Shaping a nanobody against a DUF6894 domain

The target was a DUF6894 domain-containing protein from Alphaproteobacteria, possibly a single domain of it. The site lay where helix met strand, a hydrophobic patch bordered by polar and acidic residues.

Target sequence: MAQYFLHVHNGTGFTRDEEGQDFADLTAARIGAIDGIRSILSEEVRSGALDLAGQVEVTDAAGHIALTLPFEEAVEIHRRSTTIEESL

Starting nanobody: EVQLLESGGGEVQPGGSLRLSCAASGSDFSNYVMSWYRQAPGKQREWVSTIYSSGFTNYAESVKGRFTISRDNAKNTLYLQMSSLRAEDTAVYYCARSKDSGFGRRSDIDYWGQGTLVTVKP

Predicted structure:
């Protein structure tokens, strides 16, 4: 068991996790972070937006960064390949 | 609004087993992080176990290996299978759901059930 803090950086700025959460290990904390990112993105999509520029910063109780997880790593985006005209 | 209703509590002997259920109303049950908490008389409510929308599970050290959290998304139901029960497991057990855009922390819980009492005889 270890305590991790899941801080969010996104288009609205920085949201610090002041509470923390106990996880079995860092792998479990990563899964919890992925779940939270997917929840954020799902709520955004319901409002007609999708901003993948954010990340979750996972720290230990001493504030050391254990993992940085970009929002784009929490999802797979599938498009049909017409990318040449789509390079915006 | 979401409502959470626990059932399956009761009185058991040490070493016994119980299965708790939590029926959730509302839509999108499969998308939410769900948890069990418990509160013994005179104590603060403590975390027991969490199941993520992916199906991954996490357990408090005091229950690891004895309790199993599970969900049935087709039935909108959360479960806690408890085995090898001990006197210190006596508590009111609460079903809990994380809010949208939450990370499964206690402060992210937006709905609590009313609780079901588990009593393990001394």
């Amino acid at each position: 068991m270890a305590q991790y803090f899941l801080h969010v950086h996104n288009g609205t700025g920085f949201t610090r996790d002041e509470e923390g959460q106990d996880f079995a290990d860092l792998t479990a904390a990563r899964i919890g972070a992925i779940d939270g990112i997917r929840s954020i993105l799902s709520e955004e999509v319901r409002s007609g937006a999708l901003d993948l520029a954010g990340q979750v910063e996972v720290t230990d109780a001493a504030g050391h960064i254990a993992l940085t997880l970009p929002f784009e790593e929490a999802v797979e985006i599938h498009r049909r390949s017409t990318t040449i005209e789509e390079s915006l | 609004e979401v409502q959470l209703l626990e059932s399956g509590g009761g009185e058991v002997q040490p070493g016994g087993s119980l299965r708790l259920s939590c029926a959730a109303s509302g839509s999108d049950f499969s998308n939410y992080v769900m948890s069990w908490y418990r509160q013994a008389p005179g104590k603060q409510r403590e975390w027991v176990s969490t199941i993520y929308s992916s199906g991954f599970t996490n357990y408090a050290e005091s229950v690891k290996g004895r309790f199993t959290i599970s969900r049935d998304n087709a039935k909108n139901t959360l479960y806690l299978q408890m085995s090898s029960l001990r006197a210190e497991d006596t508590a009111v057990y609460y079903c809990a759901r994380s809010k949208d855009s939450g990370f499964g922390r206690r402060s992210d819980i937006d709905y609590w059930g009313q609780g079901t009492l588990v009593t393990v005889k001394p």

Residues are numbered sequentially along each chain, not by an antibody scheme. All structures were predicted by computer, and the outcomes were computed from their interfaces rather than measured.

In the starting model, CDR3 put F103 among target L6, V8, A33, G36, I40 and V56, with its backbone hydrogen-bonded to Q21. Binder R105 formed a salt bridge with target D17, while CDR2 lay along target A28, I31, G32 and D35. Each candidate was made from the best design so far, the reference, and compared with it.

The first candidate combined S101->T and R106->Y, for a large predicted loss. Binder S101 had touched target I40 and hydrogen-bonded to S39 and E43, while the R106 backbone bonded to target E19. The variant could not be placed reliably, so its contacts and the cause of the loss remained unknown.

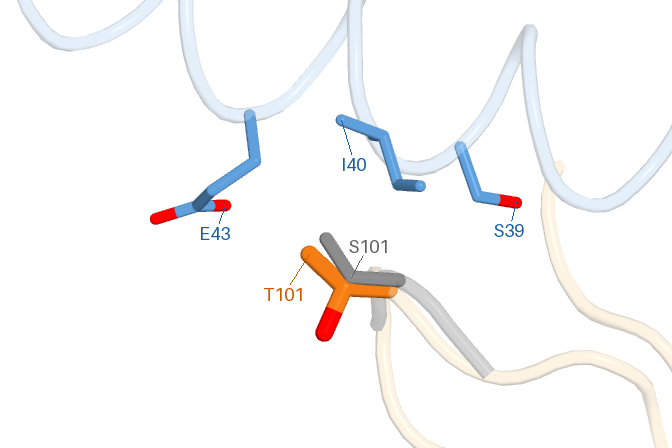
S101->T is shown with the old side chain in gray, the new one in orange, and target S39, I40 and E43 in blue. These views use one predicted model apiece and draw its polar contacts as dashes; the description keeps to bonds found in a majority of the models.

With N58->Q and R106->E, the modelled interaction got stronger. Glutamine still rested on target F23 but gave up asparagine's hydrogen bond to the D22 backbone. Binder E106 kept the backbone bond to target E19, though it brought like charges together, and binder Y52 lost its bond to target Q21. These contacts did not explain the gain. Both changes were carried forward.

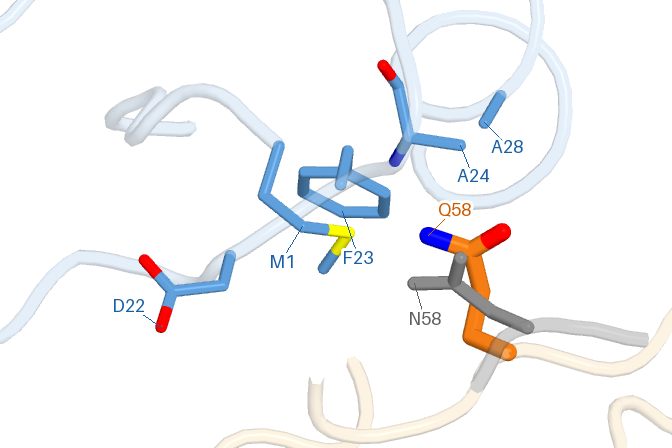
N58->Q is shown beside target D22, F23 and A24.

N31->T with Q58->N made the modelled interaction much weaker. In CDR1, N31 had only grazed target R46, and threonine found no steady partner. Binder N58 recovered its bond to the target D22 backbone, so that bond was evidently no guarantee of a better interface.

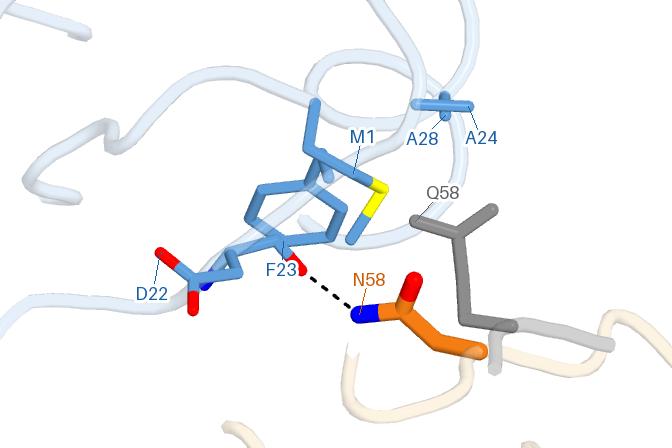
Q58->N is shown near target M1, D22 and F23.

A large predicted loss followed G102->Q and E106->H, both in CDR3. Binder G102 had sat lightly against target G36 and S39, and E106 had held target E19 through its backbone. With no trustworthy model of the new complex, neither change could be singled out.

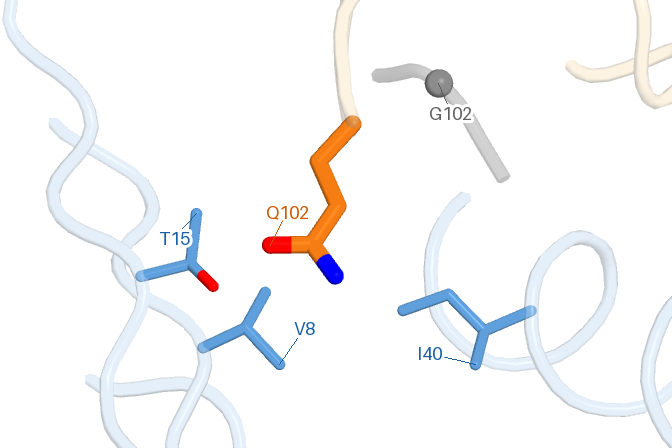
G102->Q is shown with target V8, T15 and I40.

Pairing Q58->N with D100->S weakened the modelled interaction. Serine replaced an acid close to target E43 and hydrogen-bonded to that glutamate, while binder N58 and Y52 regained their bonds to target D22 and Q21. All this looked favorable, leaving the loss unexplained, although its recurrence with N58 suggested that glutamine suited the position better.

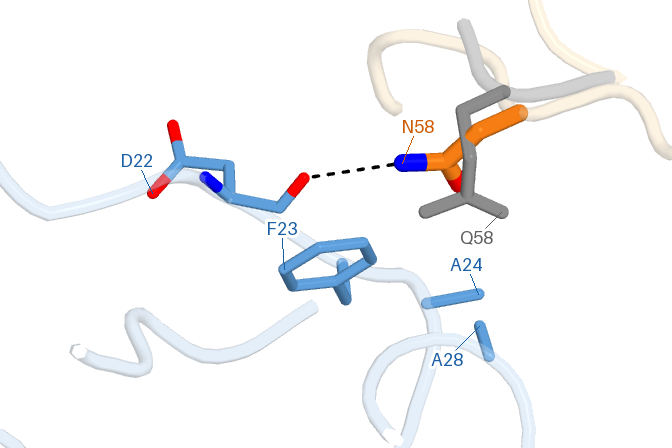
Q58->N is shown against target D22, F23, A24 and A28.

D100->S together with S101->G brought a predicted gain. Binder S100 only brushed target S39 and E43, but the like-charge pairing with E43 was gone. Binder G101 kept the backbone bond to target S39 while shedding serine's contacts with I40 and E43. Less repulsion and a more pliable loop may have outweighed those contacts. This candidate became the reference.

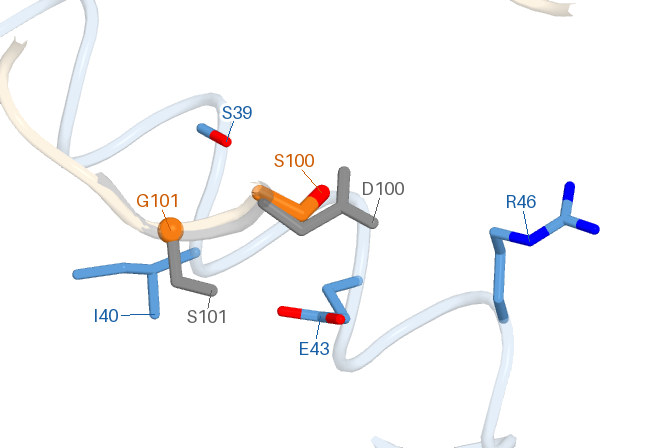
D100->S and S101->G are shown with target S39, I40, E43 and R46.

After R105->Y and E106->D, the modelled interaction was far weaker. Binder R105 had lain across target D17, E19 and Q21, supplying positive charge where E106 added another acid. No reliable arrangement emerged, but tyrosine could not have replaced the salt bridge to D17, and aspartate left the negative charge in place.

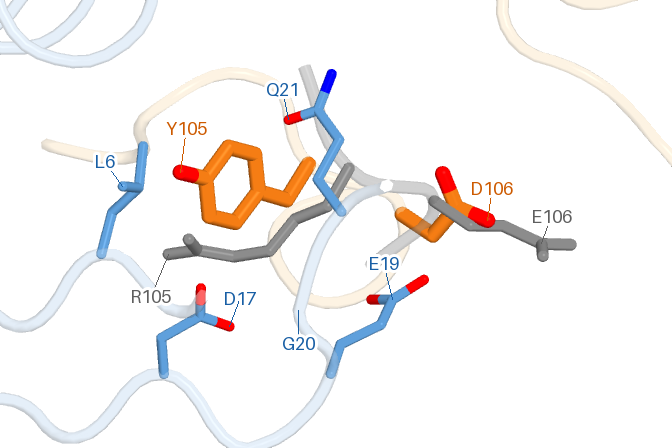
R105->Y and E106->D are shown beside target D17, E19 and Q21.

G101->N and R105->V produced a large predicted loss. The binder's position became uncertain, so only the old contacts offered clues. Valine lacked the reach and charge that arginine had presented to target D17, and asparagine may have crowded the backbone's approach to target S39.

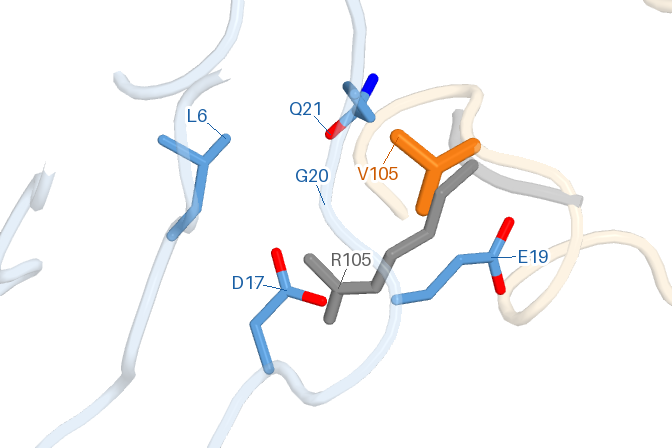
R105->V is laid onto the reference pose, near target D17, E19 and Q21.

The candidate carrying Q58->M and R105->T had a much weaker modelled interaction, with no dependable binding geometry. Methionine might plausibly have packed on target F23 as glutamine did. The likelier cause was the short, neutral threonine, which could not form the salt bridge to target D17.

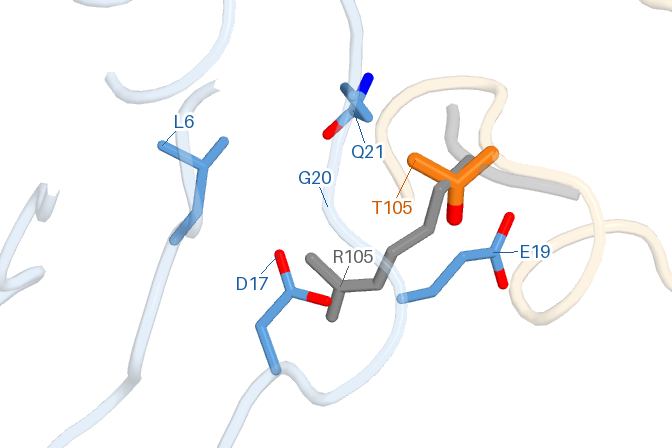
R105->T is overlaid on the reference pose, with target L6, D17 and E19.

S54->F with F103->L gave a large predicted loss. In CDR2, the new phenylalanine packed against target I31 and D35, which serine had hardly reached. Binder L103, however, retained only L6 and G36 of the target pocket and lost the backbone bond to Q21, while R105 stopped packing against target E19 and Q21. Leucine was hydrophobic but apparently too small, or poorly shaped, to fill the ring's place.

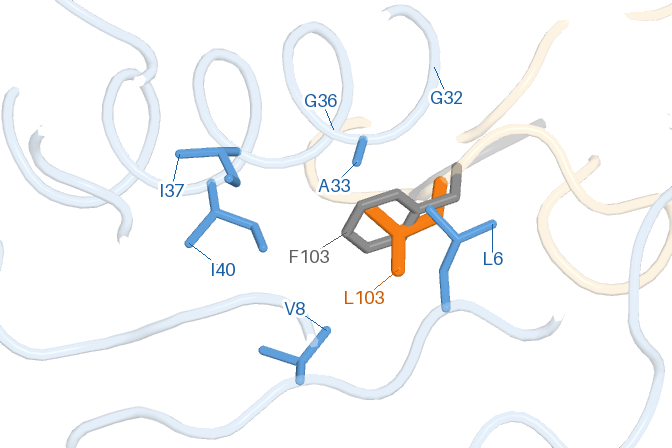
F103->L is shown among target L6, V8, A33, G36 and I40.

The modelled interaction weakened sharply with S100->H and F103->H, and the complex could not be predicted with confidence. Binder S100 had made only glancing contacts with target S39 and E43. Suspicion therefore fell more on H103, whose smaller, polar ring seemed a poor match for the target's nonpolar pocket.

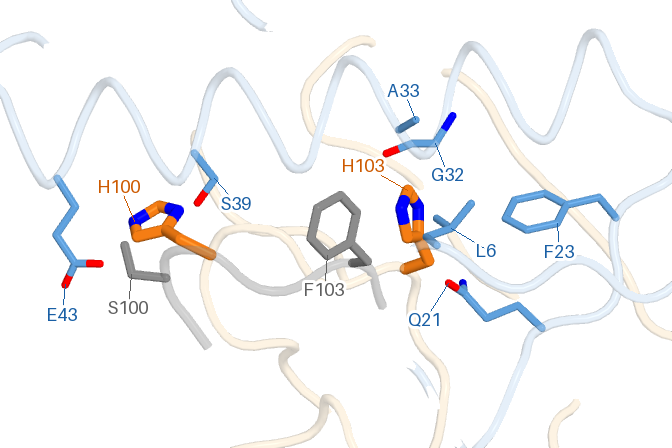
S100->H and F103->H are laid onto the reference pose, with target L6, A33, S39 and E43.

Combining F103->S and R105->S led to a large predicted loss. The serines removed both the ring that had filled the pocket and the charge that had paired with target D17. The binder found no convincing placement, plausibly because such small side chains could do neither job.

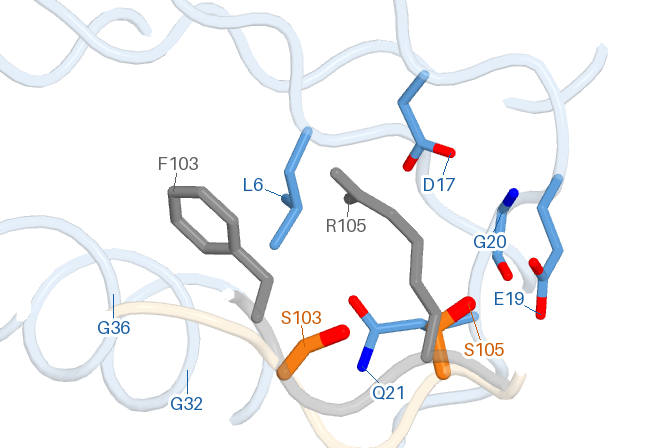
F103->S and R105->S are overlaid on the reference pose, near target L6, D17, Q21 and G36.

F103->H and R105->Y left the modelled interaction far weaker and the binding mode unresolved. Both new residues were aromatic, but a ring alone was probably no substitute for phenylalanine's nonpolar surface against target L6 and V8, or for arginine's charge beside D17.

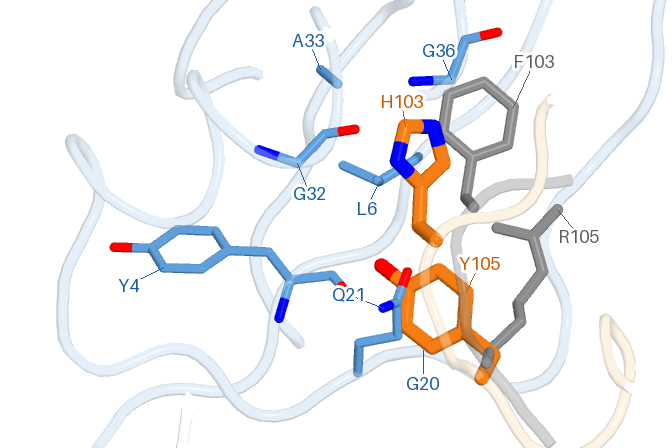
F103->H and R105->Y are placed on the reference pose, with target L6, Q21, A33 and G36.

V33->I and G102->K strengthened the modelled interaction. Like the residues they replaced, I33 in CDR1 only skimmed target D35, and K102 stayed at the margin of target G36 and S39. The new contacts appeared elsewhere: the binder S54 backbone bonded to target D35, and S100 packed against target E43. The loops may have settled differently, though neither change could be credited alone. Both entered the reference.

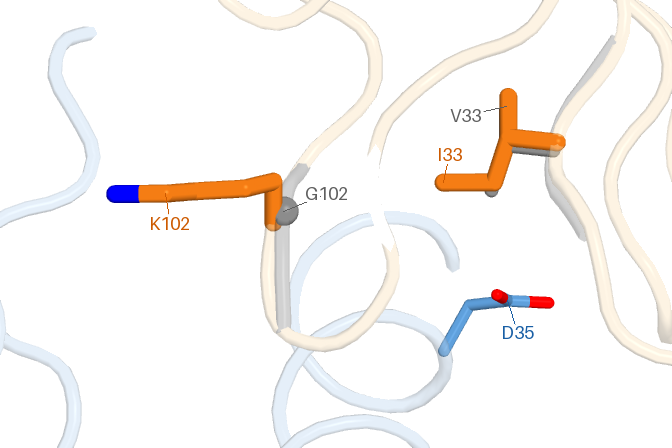
V33->I and G102->K are shown with target D35.

Q58->D with K102->G resulted in a large predicted loss. Aspartate only grazed target F23 and its neighbors, and framework W47 lost its packing on target M1. Glycine made the same faint contacts as lysine, while binder R105 gained a bond to the target L6 backbone. Looser packing around target M1 and F23 may have contributed to the loss.

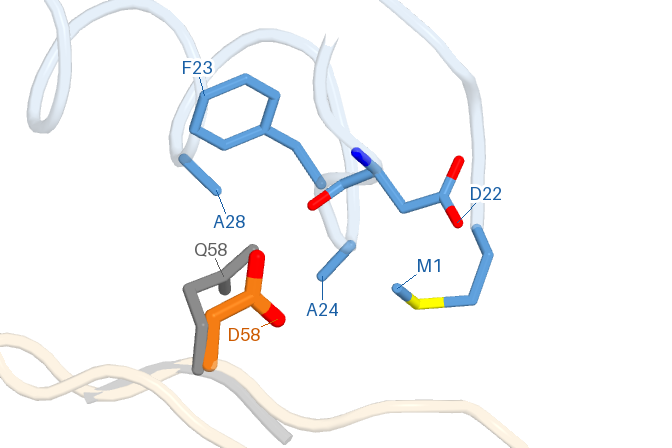
Q58->D is shown near target M1, D22, F23 and A24.

With K102->L and R105->N, the modelled interaction became much weaker, and no well-defined complex emerged. Binder K102 had scarcely touched the target, whereas R105 had carried the salt bridge to target D17. Losing that bridge was the simpler explanation, although leucine could also have disturbed the loop.

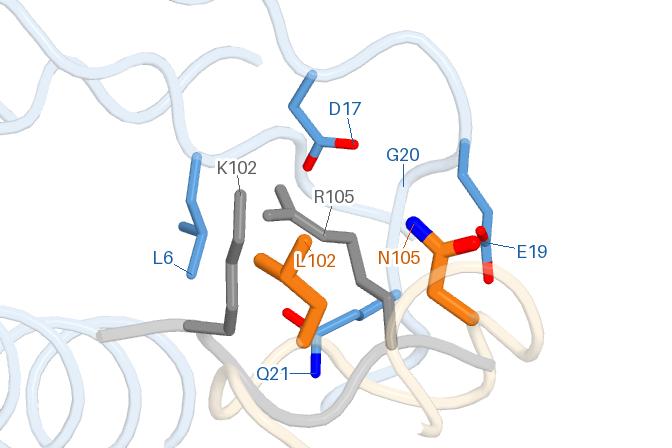
K102->L and R105->N are laid onto the reference pose, beside target D17, E19 and Q21.

Q58->N and F103->Y caused a large predicted loss, leaving the binder's placement in doubt. Tyrosine added only a hydroxyl, but the pocket around target V8, I40 and V56 probably offered it neither room nor a partner. Asparagine at 58 had accompanied earlier losses and may have shared the blame.

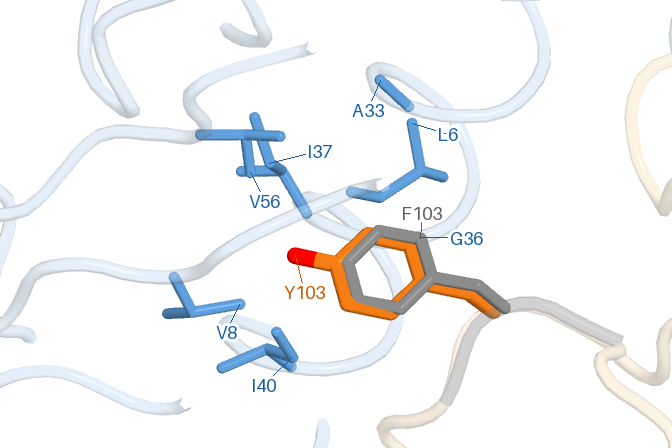
F103->Y is shown among target L6, V8, I40 and V56.

For Q58->D with G101->S, the modelled interaction was far weaker. Binder D58 packed on target F23 and A24 and bonded to the A24 backbone, and S101 regained target I40 and E43. In the framework, W47 picked up target D22 while E61 lost target M1. The contacts did not account for so large a loss, though an acid near target D22 or a less flexible CDR3 might have.

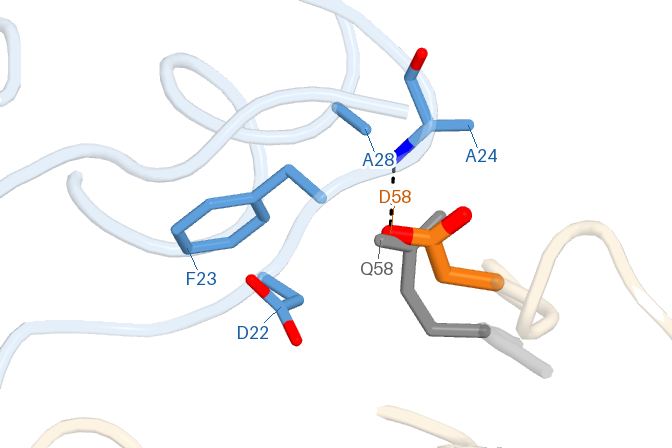
Q58->D is shown against target D22, F23, A24 and A28.

Q58->W and G101->E yielded a large predicted loss, without a credible model of the complex. Tryptophan may have been too bulky where glutamine had met target F23. Glutamate may have been repelled by target E43, which serine at the same position had been able to reach.

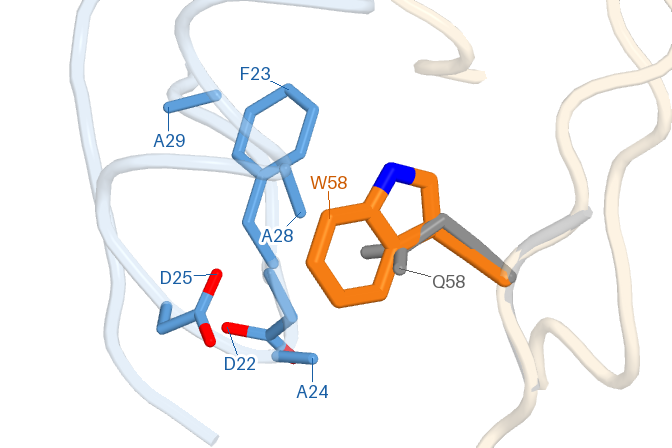
Q58->W is overlaid on the reference pose, near target D22, F23 and A24.

The best design overall carried V33->I, N58->Q, D100->S, S101->G, G102->K and R106->E. Its interface was predicted with confidence, and its modelled interaction was much stronger than that of the starting nanobody.

Final sequence: EVQLLESGGGEVQPGGSLRLSCAASGSDFSNYIMSWYRQAPGKQREWVSTIYSSGFTQYAESVKGRFTISRDNAKNTLYLQMSSLRAEDTAVYYCARSKSGKFGRESDIDYWGQGTLVTVKP

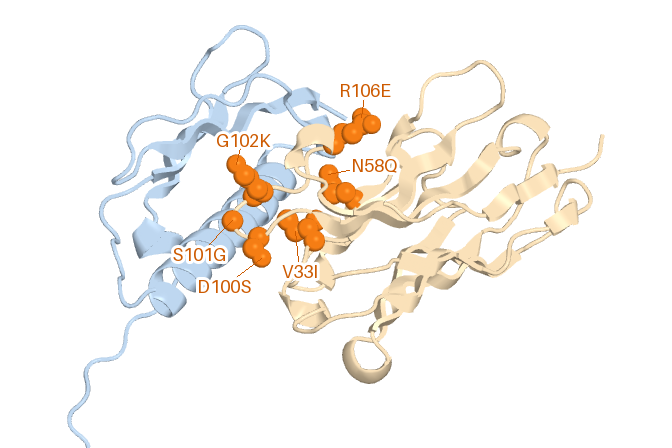
The whole final complex is shown with the target in pale blue, the binder in pale orange, and side chains that differ from the start as orange spheres.

Against this target, the predictions favored phenylalanine at binder position 103 to fill the hydrophobic pocket, and arginine at 105 to pair with target D17. Every candidate that replaced either suffered a large predicted loss, though always alongside a second change. They also favored neutral glutamine at 58 against target F23, and small, uncharged residues at 100 and 101 near target S39 and E43. Binder I33 and K102 were favored as a pair, despite little direct contact.

Around this core, the best model had binder Y52 and F56 packed on the target helix, S53 and S54 hydrogen-bonded to target D35, and the E106 and S107 backbones bonded to target E19. At the edges, binder D28 formed a salt bridge with target R46, and framework W47 and E61 touched target M1. The predictions argued against smaller or more polar residues at 103, neutral ones at 105, asparagine or aspartate at 58, and, more tentatively, anything larger than glycine at 101.